User: An arginine on a strand of the ribonuclease P protein component, from an unclassified gammaproteobacterium, lies in the middle of the site where this nanobody is modelled.

The target sequence is: MPVTEDFPRAARLLRPSEFRRVFACRKVRQNRLFRIHLAPPPGPVKAGSARIGLAIARRAVRHAHDRNRIKRTVRESFRRRRGRVLPGDYVVTANPAAATASPTELRAALDHLWQSLELK

The starting nanobody is: QVQLQESGGGLVQAGGSLRLSCAASGSLSGLNKMGWYRQAPGKLRELVAAIKTSGGINYADSVKGRFTISRDNAKNTVYLQMNSLKAEDTAVYYCNAEFEEDGITDMYWGQGTQVTVSS

Structure prediction before any mutation:
């Protein structure tokens, strides 16, 4: 849908092979609420070429409405920062503590991780 | 950038010994601990042994008394001495390095080295 022009299809990881590539790079950055798996970009590098995939497991967050709320929060935090983070592919998963975190806590934890990945 | 270089895996008879090595290089500021995990077919990856930069050591119950983790700080290398090996120790062994700063943990993994214990 064109509603995502600030978050184009090219900024999303959609195929299972794309997720597998990120997981295979064996690099993770995490805090109490979230884990971000990292991979270098698969092709030529441009500023703002960061992409995101979401893998919020039922094991970590039992209820679908909570998973959807967390997914929306993750997408929004990335959308605000994608132009500044290092080029690469990122897969975000949730730690169990995220299931009971407030919206403010979720946003702060994500901002903390994204800021640590910004170009300086 | 951090690189982990693993060595020492292989085939060994039950009751035998192996020594695994993992050398860390690159930007090592903030290194908090290094250690070994293992994963057998059909099982989850599990901690085997870890050693903190502060000196604290942790072992899985299943390897206590048989495995010893140690660290050469000058070389940024950890070793896993594995004695009295059993068939159930057969797995891919992965080196892990954790870096911690301001509530964020960076984790790096090695490619893994196969350990196979024959009876």

How do they meet?

Expert: Every structure and binding outcome here is a computed prediction, with nothing measured. Residues are numbered sequentially along each chain, not by an antibody scheme.

That arginine is the target's Arg29. The nanobody's CDR3 loop runs alongside its strand, making backbone hydrogen bonds with Val28 and Gln30, and reaches a helix carrying His112, Leu113 and Ser116. The framework just after CDR3 meets the target's Arg26. Each variant is compared with the parent sequence, meaning the best design so far.

User: The nanobody's Ile104 rests against the target's Arg29, His112 and Leu113. True or false: isoleucine 104 to phenylalanine strengthens predicted binding.

Expert: False; predicted binding is essentially unchanged, so the parent stays. The ring keeps Arg29 and His112 but trades Leu113 for Ser116, and the nanobody's Tyr108 gains a hydrogen bond to the target's Lys27. The gains and losses may roughly cancel.

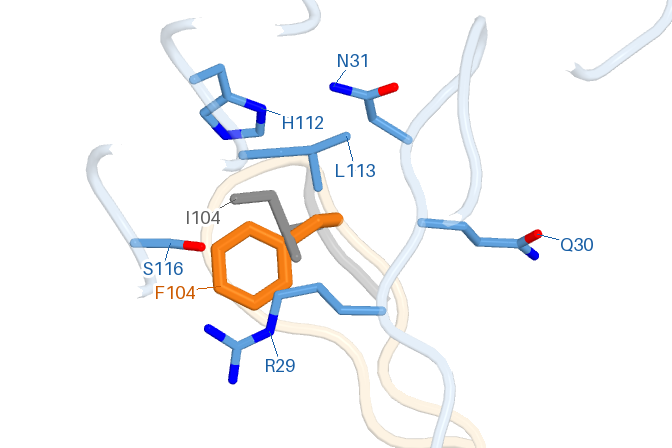
Isoleucine 104 to phenylalanine near Arg29, His112, Leu113 and Ser116, with the old side chain gray, the new one orange and target residues blue. Throughout, dashed lines are the polar contacts of just the one model drawn; the text counts only contacts that most of the models share.

User: The nanobody's Thr105 makes a backbone hydrogen bond with the target's Gln30. Is the threonine 105 to phenylalanine variant a weaker or stronger partner?

Expert: Weaker, the prediction suggests, and it is dropped. No reliable bound arrangement emerges, so there are no new contacts to read. A large ring may be hard to accommodate where the backbones pair.

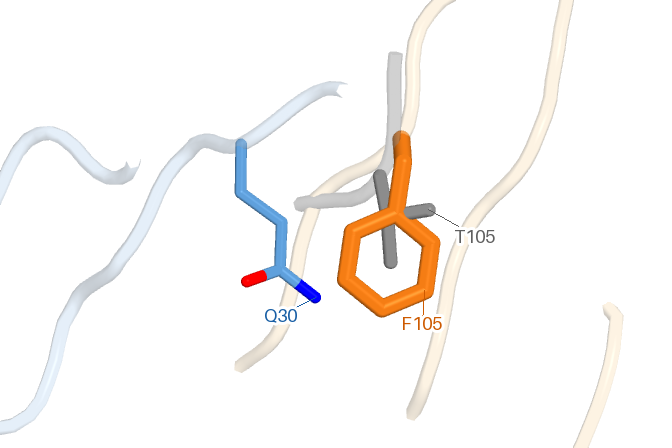
Threonine 105 to phenylalanine, laid onto the parent's pose beside the target's Gln30.

User: The nanobody's Asp102 has a hydrogen bond to the target's His112 involving backbone. Is aspartate 102 to proline a neutral change?

Expert: Yes, neutral in the prediction, and the parent stands. Proline only grazes His112. Elsewhere, the nanobody's Tyr108 gains a hydrogen bond to Lys27, while its Gly110 loses one to Arg26. The original bond at 102 seems dispensable, or its loss is offset.

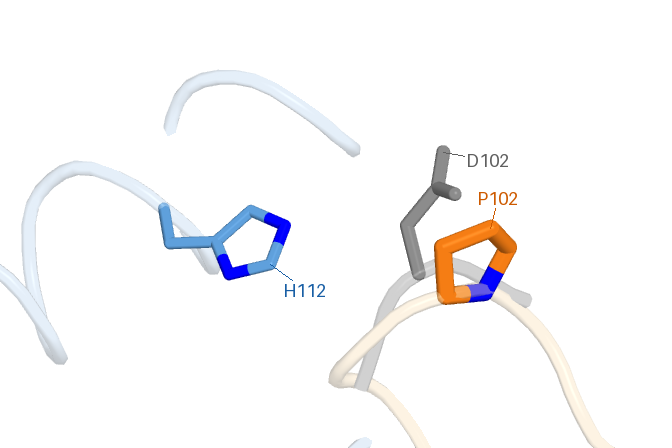
Aspartate 102 to proline, next to the target's His112.

User: The nanobody's Asp106 lies against the target's Arg29 and forms a salt bridge with it. Is aspartate 106 to leucine tolerated without loss of affinity?

Expert: No, predicted affinity is lost, and the substitution is rejected. The variant cannot be placed on the target with confidence. Leucine is similar in size but uncharged, which suggests that Arg29 needs a negative partner here.

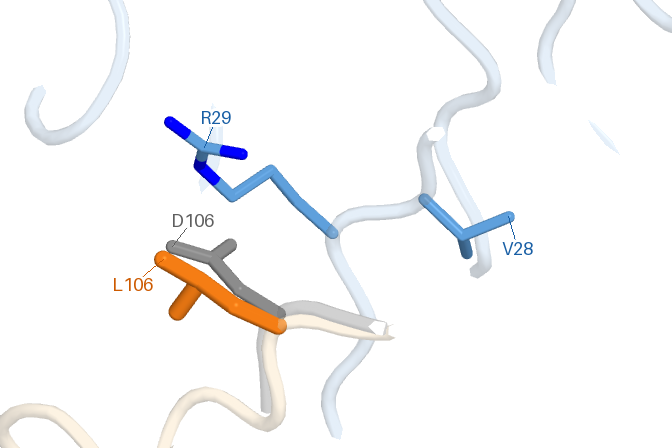
Aspartate 106 to leucine, with the target's Val28 and Arg29.

User: The nanobody's Met107 touches the target's Val28, and their backbones hydrogen-bond. Is methionine 107 to valine predicted to strengthen or weaken binding?

Expert: Predicted to strengthen it, and this variant becomes the parent. Valine keeps the backbone bond with Val28 but leans on Gln30 instead, while the nanobody's Gly110 loses its bond to Arg26. Valine branches close to the backbone and favors extended strands, so it may steady the pairing better than flexible methionine.

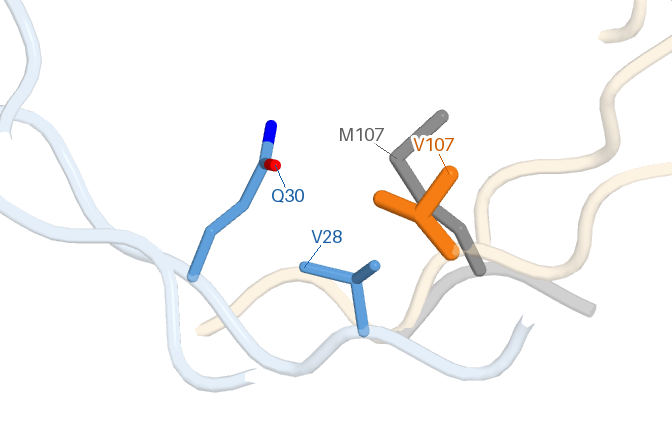
Methionine 107 to valine, with the target's Val28 and Gln30.

User: The nanobody's Tyr108 lies against the target's Lys27. True or false: tyrosine 108 to tryptophan strengthens binding.

Expert: True, predicted binding improves, and Trp108 joins Val107 in the parent sequence. Its partner is still Lys27, so the contacts alone don't explain the gain. The broader ring plausibly covers more of the lysine's hydrocarbon stem.

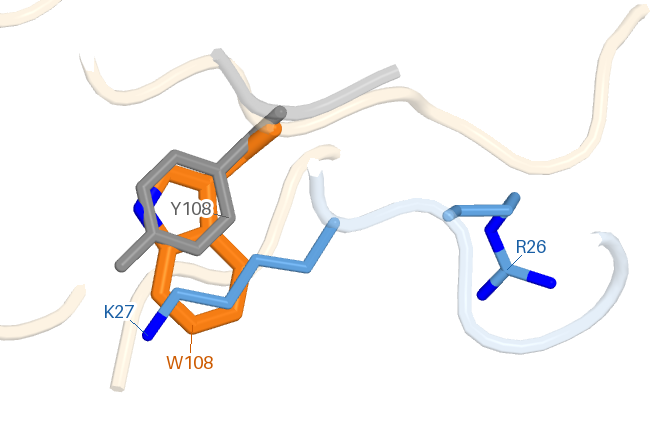
Tyrosine 108 to tryptophan, beside the target's Arg26 and Lys27.

User: In this parent, Asp106 still forms its salt bridge with the target's Arg29. Is the aspartate 106 to glycine variant a weaker or stronger partner?

Expert: Much weaker, it appears from the prediction, so aspartate stays. The modelled complex is too uncertain to interpret. Like leucine, glycine removes the charge, and it may also loosen the backbone in the middle of the paired stretch.

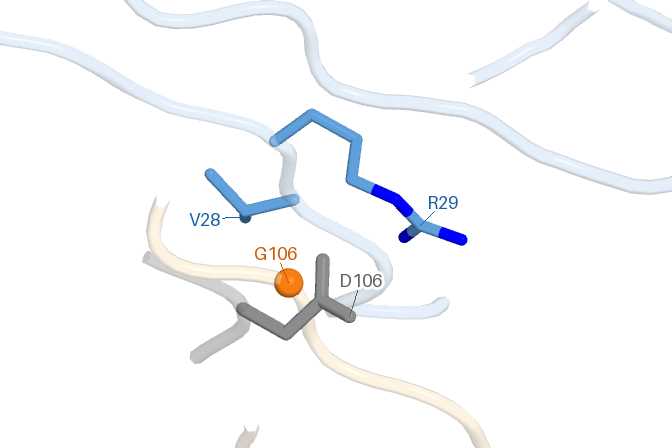
Aspartate 106 to glycine, with the target's Val28 and Arg29.

User: The nanobody's Thr105 still pairs with the backbone of the target's Gln30. Is threonine 105 to valine neutral as far as binding goes?

Expert: No, it's predicted to be detrimental and is not kept. The backbone bond survives, and valine even adds packing against Gln30, so the contacts don't account for the loss. Valine has nearly threonine's shape with a methyl in place of the hydroxyl, hinting that polarity matters here.

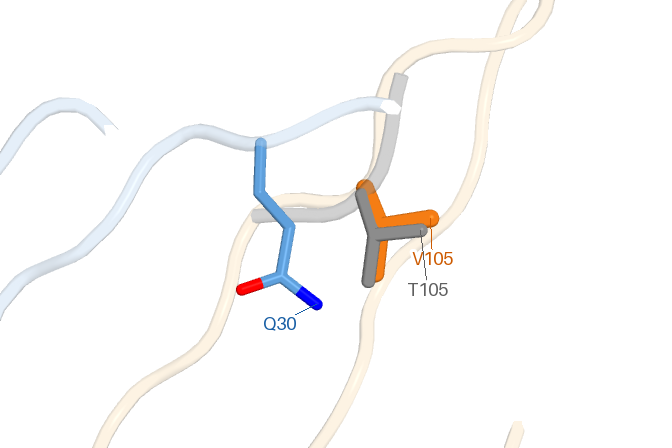
Threonine 105 to valine, next to the target's Gln30.

User: At that same backbone pairing with Gln30, is threonine 105 to glycine tolerated without loss of affinity?

Expert: No, computed affinity falls, and threonine remains. Glycine also keeps the bond with Gln30, so that bond is apparently not the whole story. Threonine may contribute both a hydroxyl and a preference for an extended backbone, and glycine offers neither.

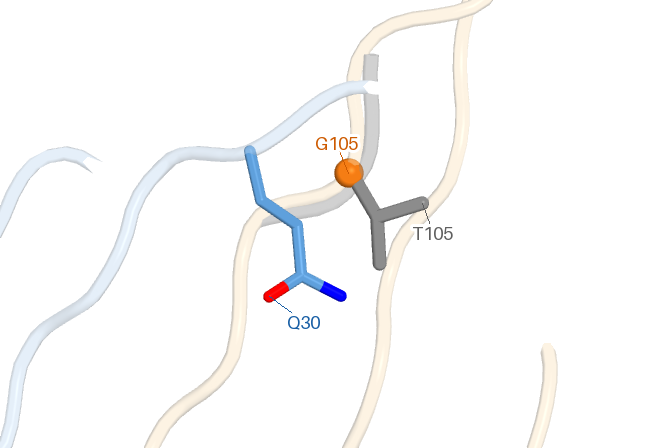
Threonine 105 to glycine, next to the target's Gln30.

User: With Val107 and Trp108 in place, the nanobody's Ile104 still touches the target's Arg29, His112 and Leu113. Is isoleucine 104 to phenylalanine now predicted to strengthen or weaken binding?

Expert: Predicted to strengthen it, and Phe104 is carried forward. The ring sits against Arg29 and Ser116, giving up His112 and Leu113, while the neighboring Gly103 gains a backbone hydrogen bond to His112. A flat ring suits arginine's flat, charged end. This substitution is neutral in the starting design, so its value seems to depend on the rest of the loop.

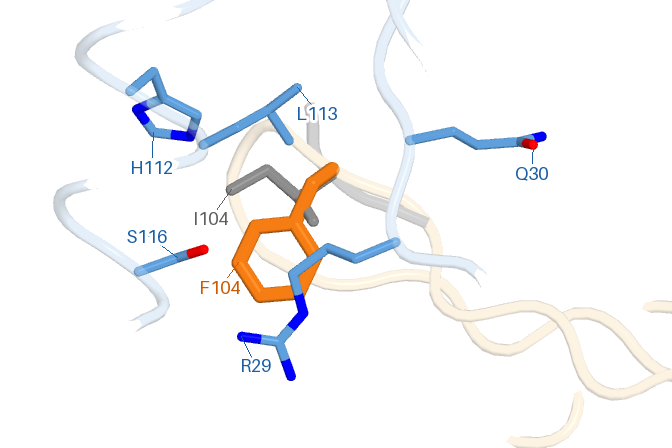
Isoleucine 104 to phenylalanine, among the target's Arg29, His112, Leu113 and Ser116.

User: The nanobody's Gly103 now has that backbone bond to the target's His112. True or false: glycine 103 to histidine strengthens binding.

Expert: True, binding is predicted to improve, and the parent takes on His103. The hydrogen bond gives way to packing against His112. The new side chain probably covers helix surface that glycine cannot reach, restoring the packing given up at 104.

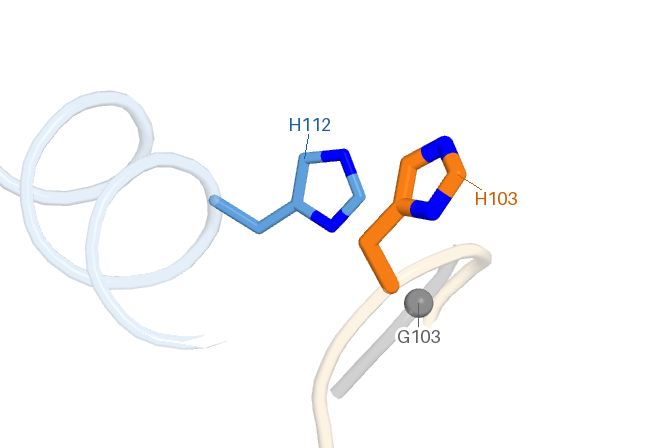
Glycine 103 to histidine, beside the target's His112.

User: The nanobody's Phe104 contacts the target's Arg29 and Ser116. Is the phenylalanine 104 to tyrosine variant a weaker or stronger partner?

Expert: Apparently neither, going by the prediction, so phenylalanine stays. Tyrosine meets the same residues. The ring seems to do the work, with the hydroxyl accommodated but adding no evident benefit.

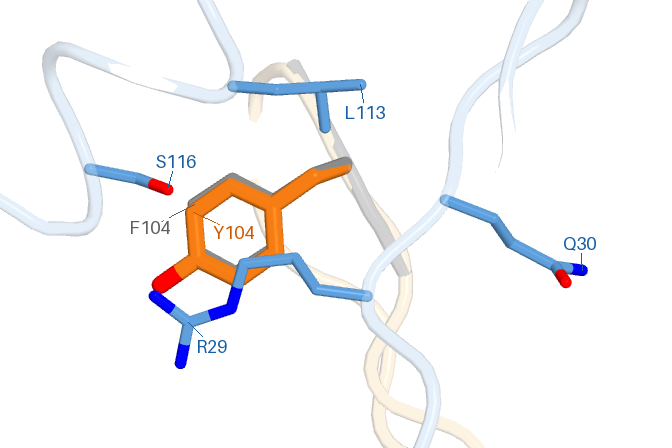
Phenylalanine 104 to tyrosine, with the target's Arg29, Gln30, Leu113 and Ser116.

User: The nanobody's Val107 pairs with the backbone of the target's Val28 and touches Gln30. Is valine 107 to glycine a neutral change?

Expert: No, it's predicted to be highly detrimental and is discarded. No dependable complex is found. Glycine could in principle make the same backbone bond, but it has no side chain to pack and is far more flexible. That fits the idea that valine helps hold this stretch extended.

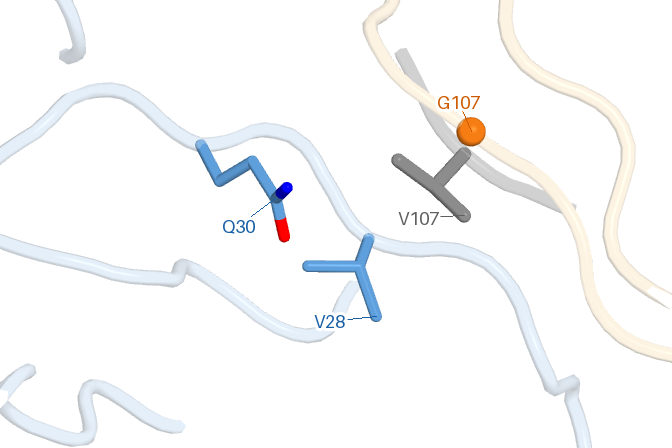
Valine 107 to glycine, laid onto the parent's pose near the target's Val28 and Gln30.

User: The parent has His103 alongside Phe104, whose ring lies on the target's Arg29 and Ser116. Is the reversal, phenylalanine 104 to isoleucine, tolerated without loss of affinity?

Expert: No, predicted affinity drops sharply, and the parent is unchanged. Isoleucine returns to Arg29, His112 and Leu113, and the nanobody's His103 loses its contact with His112. Isoleucine and His103 may compete for that target histidine, whereas an aromatic ring at 104 leaves it available.

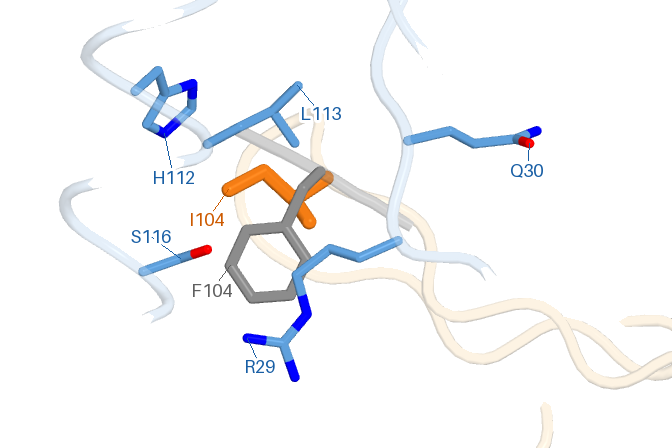
Phenylalanine 104 to isoleucine, among the target's Arg29, His112, Leu113 and Ser116.

User: The nanobody's Thr105 keeps its backbone bond with the target's Gln30. Is threonine 105 to arginine predicted to strengthen or weaken binding?

Expert: Predicted to weaken it greatly, so it is set aside. The prediction offers no trustworthy placement. Arginine is long and brings positive charge to a site already rich in it. Together with phenylalanine, valine and glycine, it suggests that this position prefers something small, branched and polar.

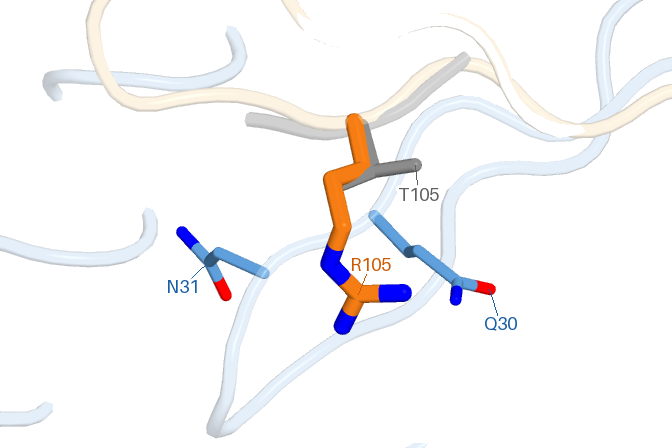
Threonine 105 to arginine, laid onto the parent's pose near the target's Gln30 and Asn31.

User: The nanobody's Phe104 still rests on the target's Arg29 and Ser116. True or false: phenylalanine 104 to glutamine strengthens binding.

Expert: False; predicted binding gets much weaker, and phenylalanine is retained. How this variant would sit on the target is unresolved. Flexible, polar glutamine probably cannot replace the broad face that phenylalanine and tyrosine both present to Arg29.

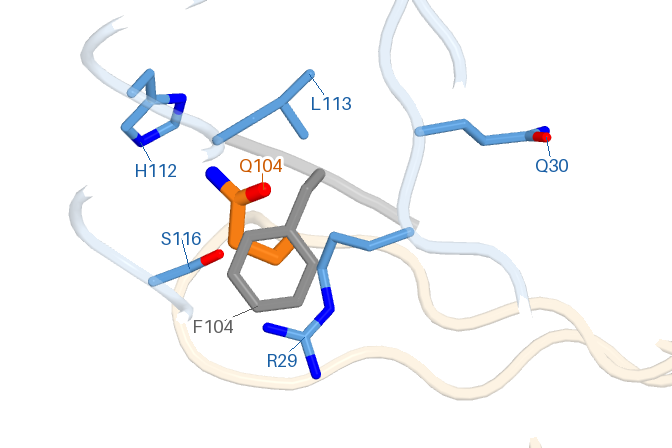
Phenylalanine 104 to glutamine, with the target's Arg29, His112, Leu113 and Ser116.

User: In the current parent, Asp106 touches the target's Lys27 as well as forming the salt bridge with Arg29. Is the aspartate 106 to glycine variant a weaker or stronger partner here?

Expert: Far weaker, as modelled, and aspartate stays. Again no convincing bound structure appears. The gains at 103 and 104 apparently cannot make up for removing an acidic side chain from between these positive residues.

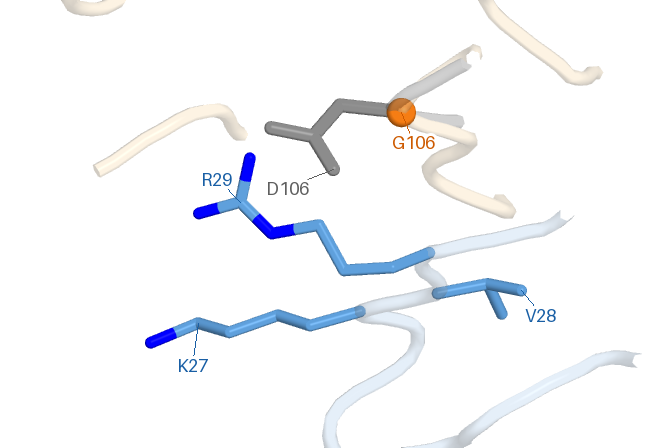
Aspartate 106 to glycine, with the target's Lys27, Val28 and Arg29.

User: Which design comes out best overall?

Expert: The one combining glycine 103 to histidine, isoleucine 104 to phenylalanine, methionine 107 to valine and tyrosine 108 to tryptophan. Its predicted binding is far better than the starting design's, and its interface is modelled with confidence.

Its sequence is: QVQLQESGGGLVQAGGSLRLSCAASGSLSGLNKMGWYRQAPGKLRELVAAIKTSGGINYADSVKGRFTISRDNAKNTVYLQMNSLKAEDTAVYYCNAEFEEDHFTDVWWGQGTQVTVSS

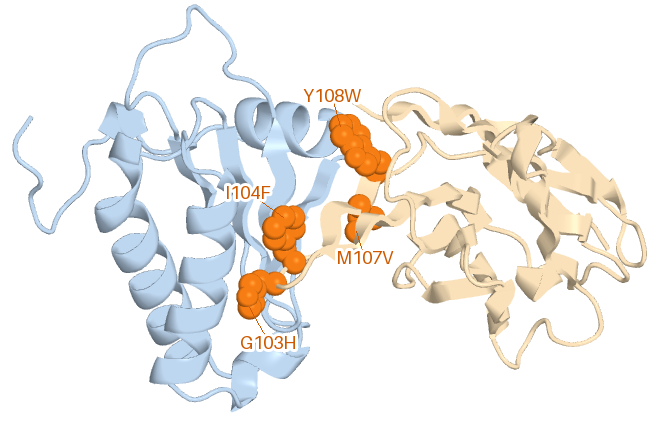
The whole final complex, with the target pale blue, the nanobody pale orange and side chains that differ from the start as orange spheres.

User: What does this target want from a binder?

Expert: The predictions favor an extended CDR3 whose backbone pairs with the target's Val28 and Gln30, using compact, branched side chains: valine at 107 and polar threonine at 105. The target's Arg29 is best served by both aspartate at 106 and an aromatic ring at 104, either phenylalanine or tyrosine. On the flanks, histidine at 103 covers the target's His112 and tryptophan at 108 covers Lys27. The framework's Trp109 and Gln111 meet Arg26, and its Leu44 meets Arg59, though no variant tests those positions.

The predictions argue against losing the negative charge at 106, placing glycine anywhere from 105 to 107, making 105 bulky, nonpolar or positive, and giving up the ring at 104 once His103 is present.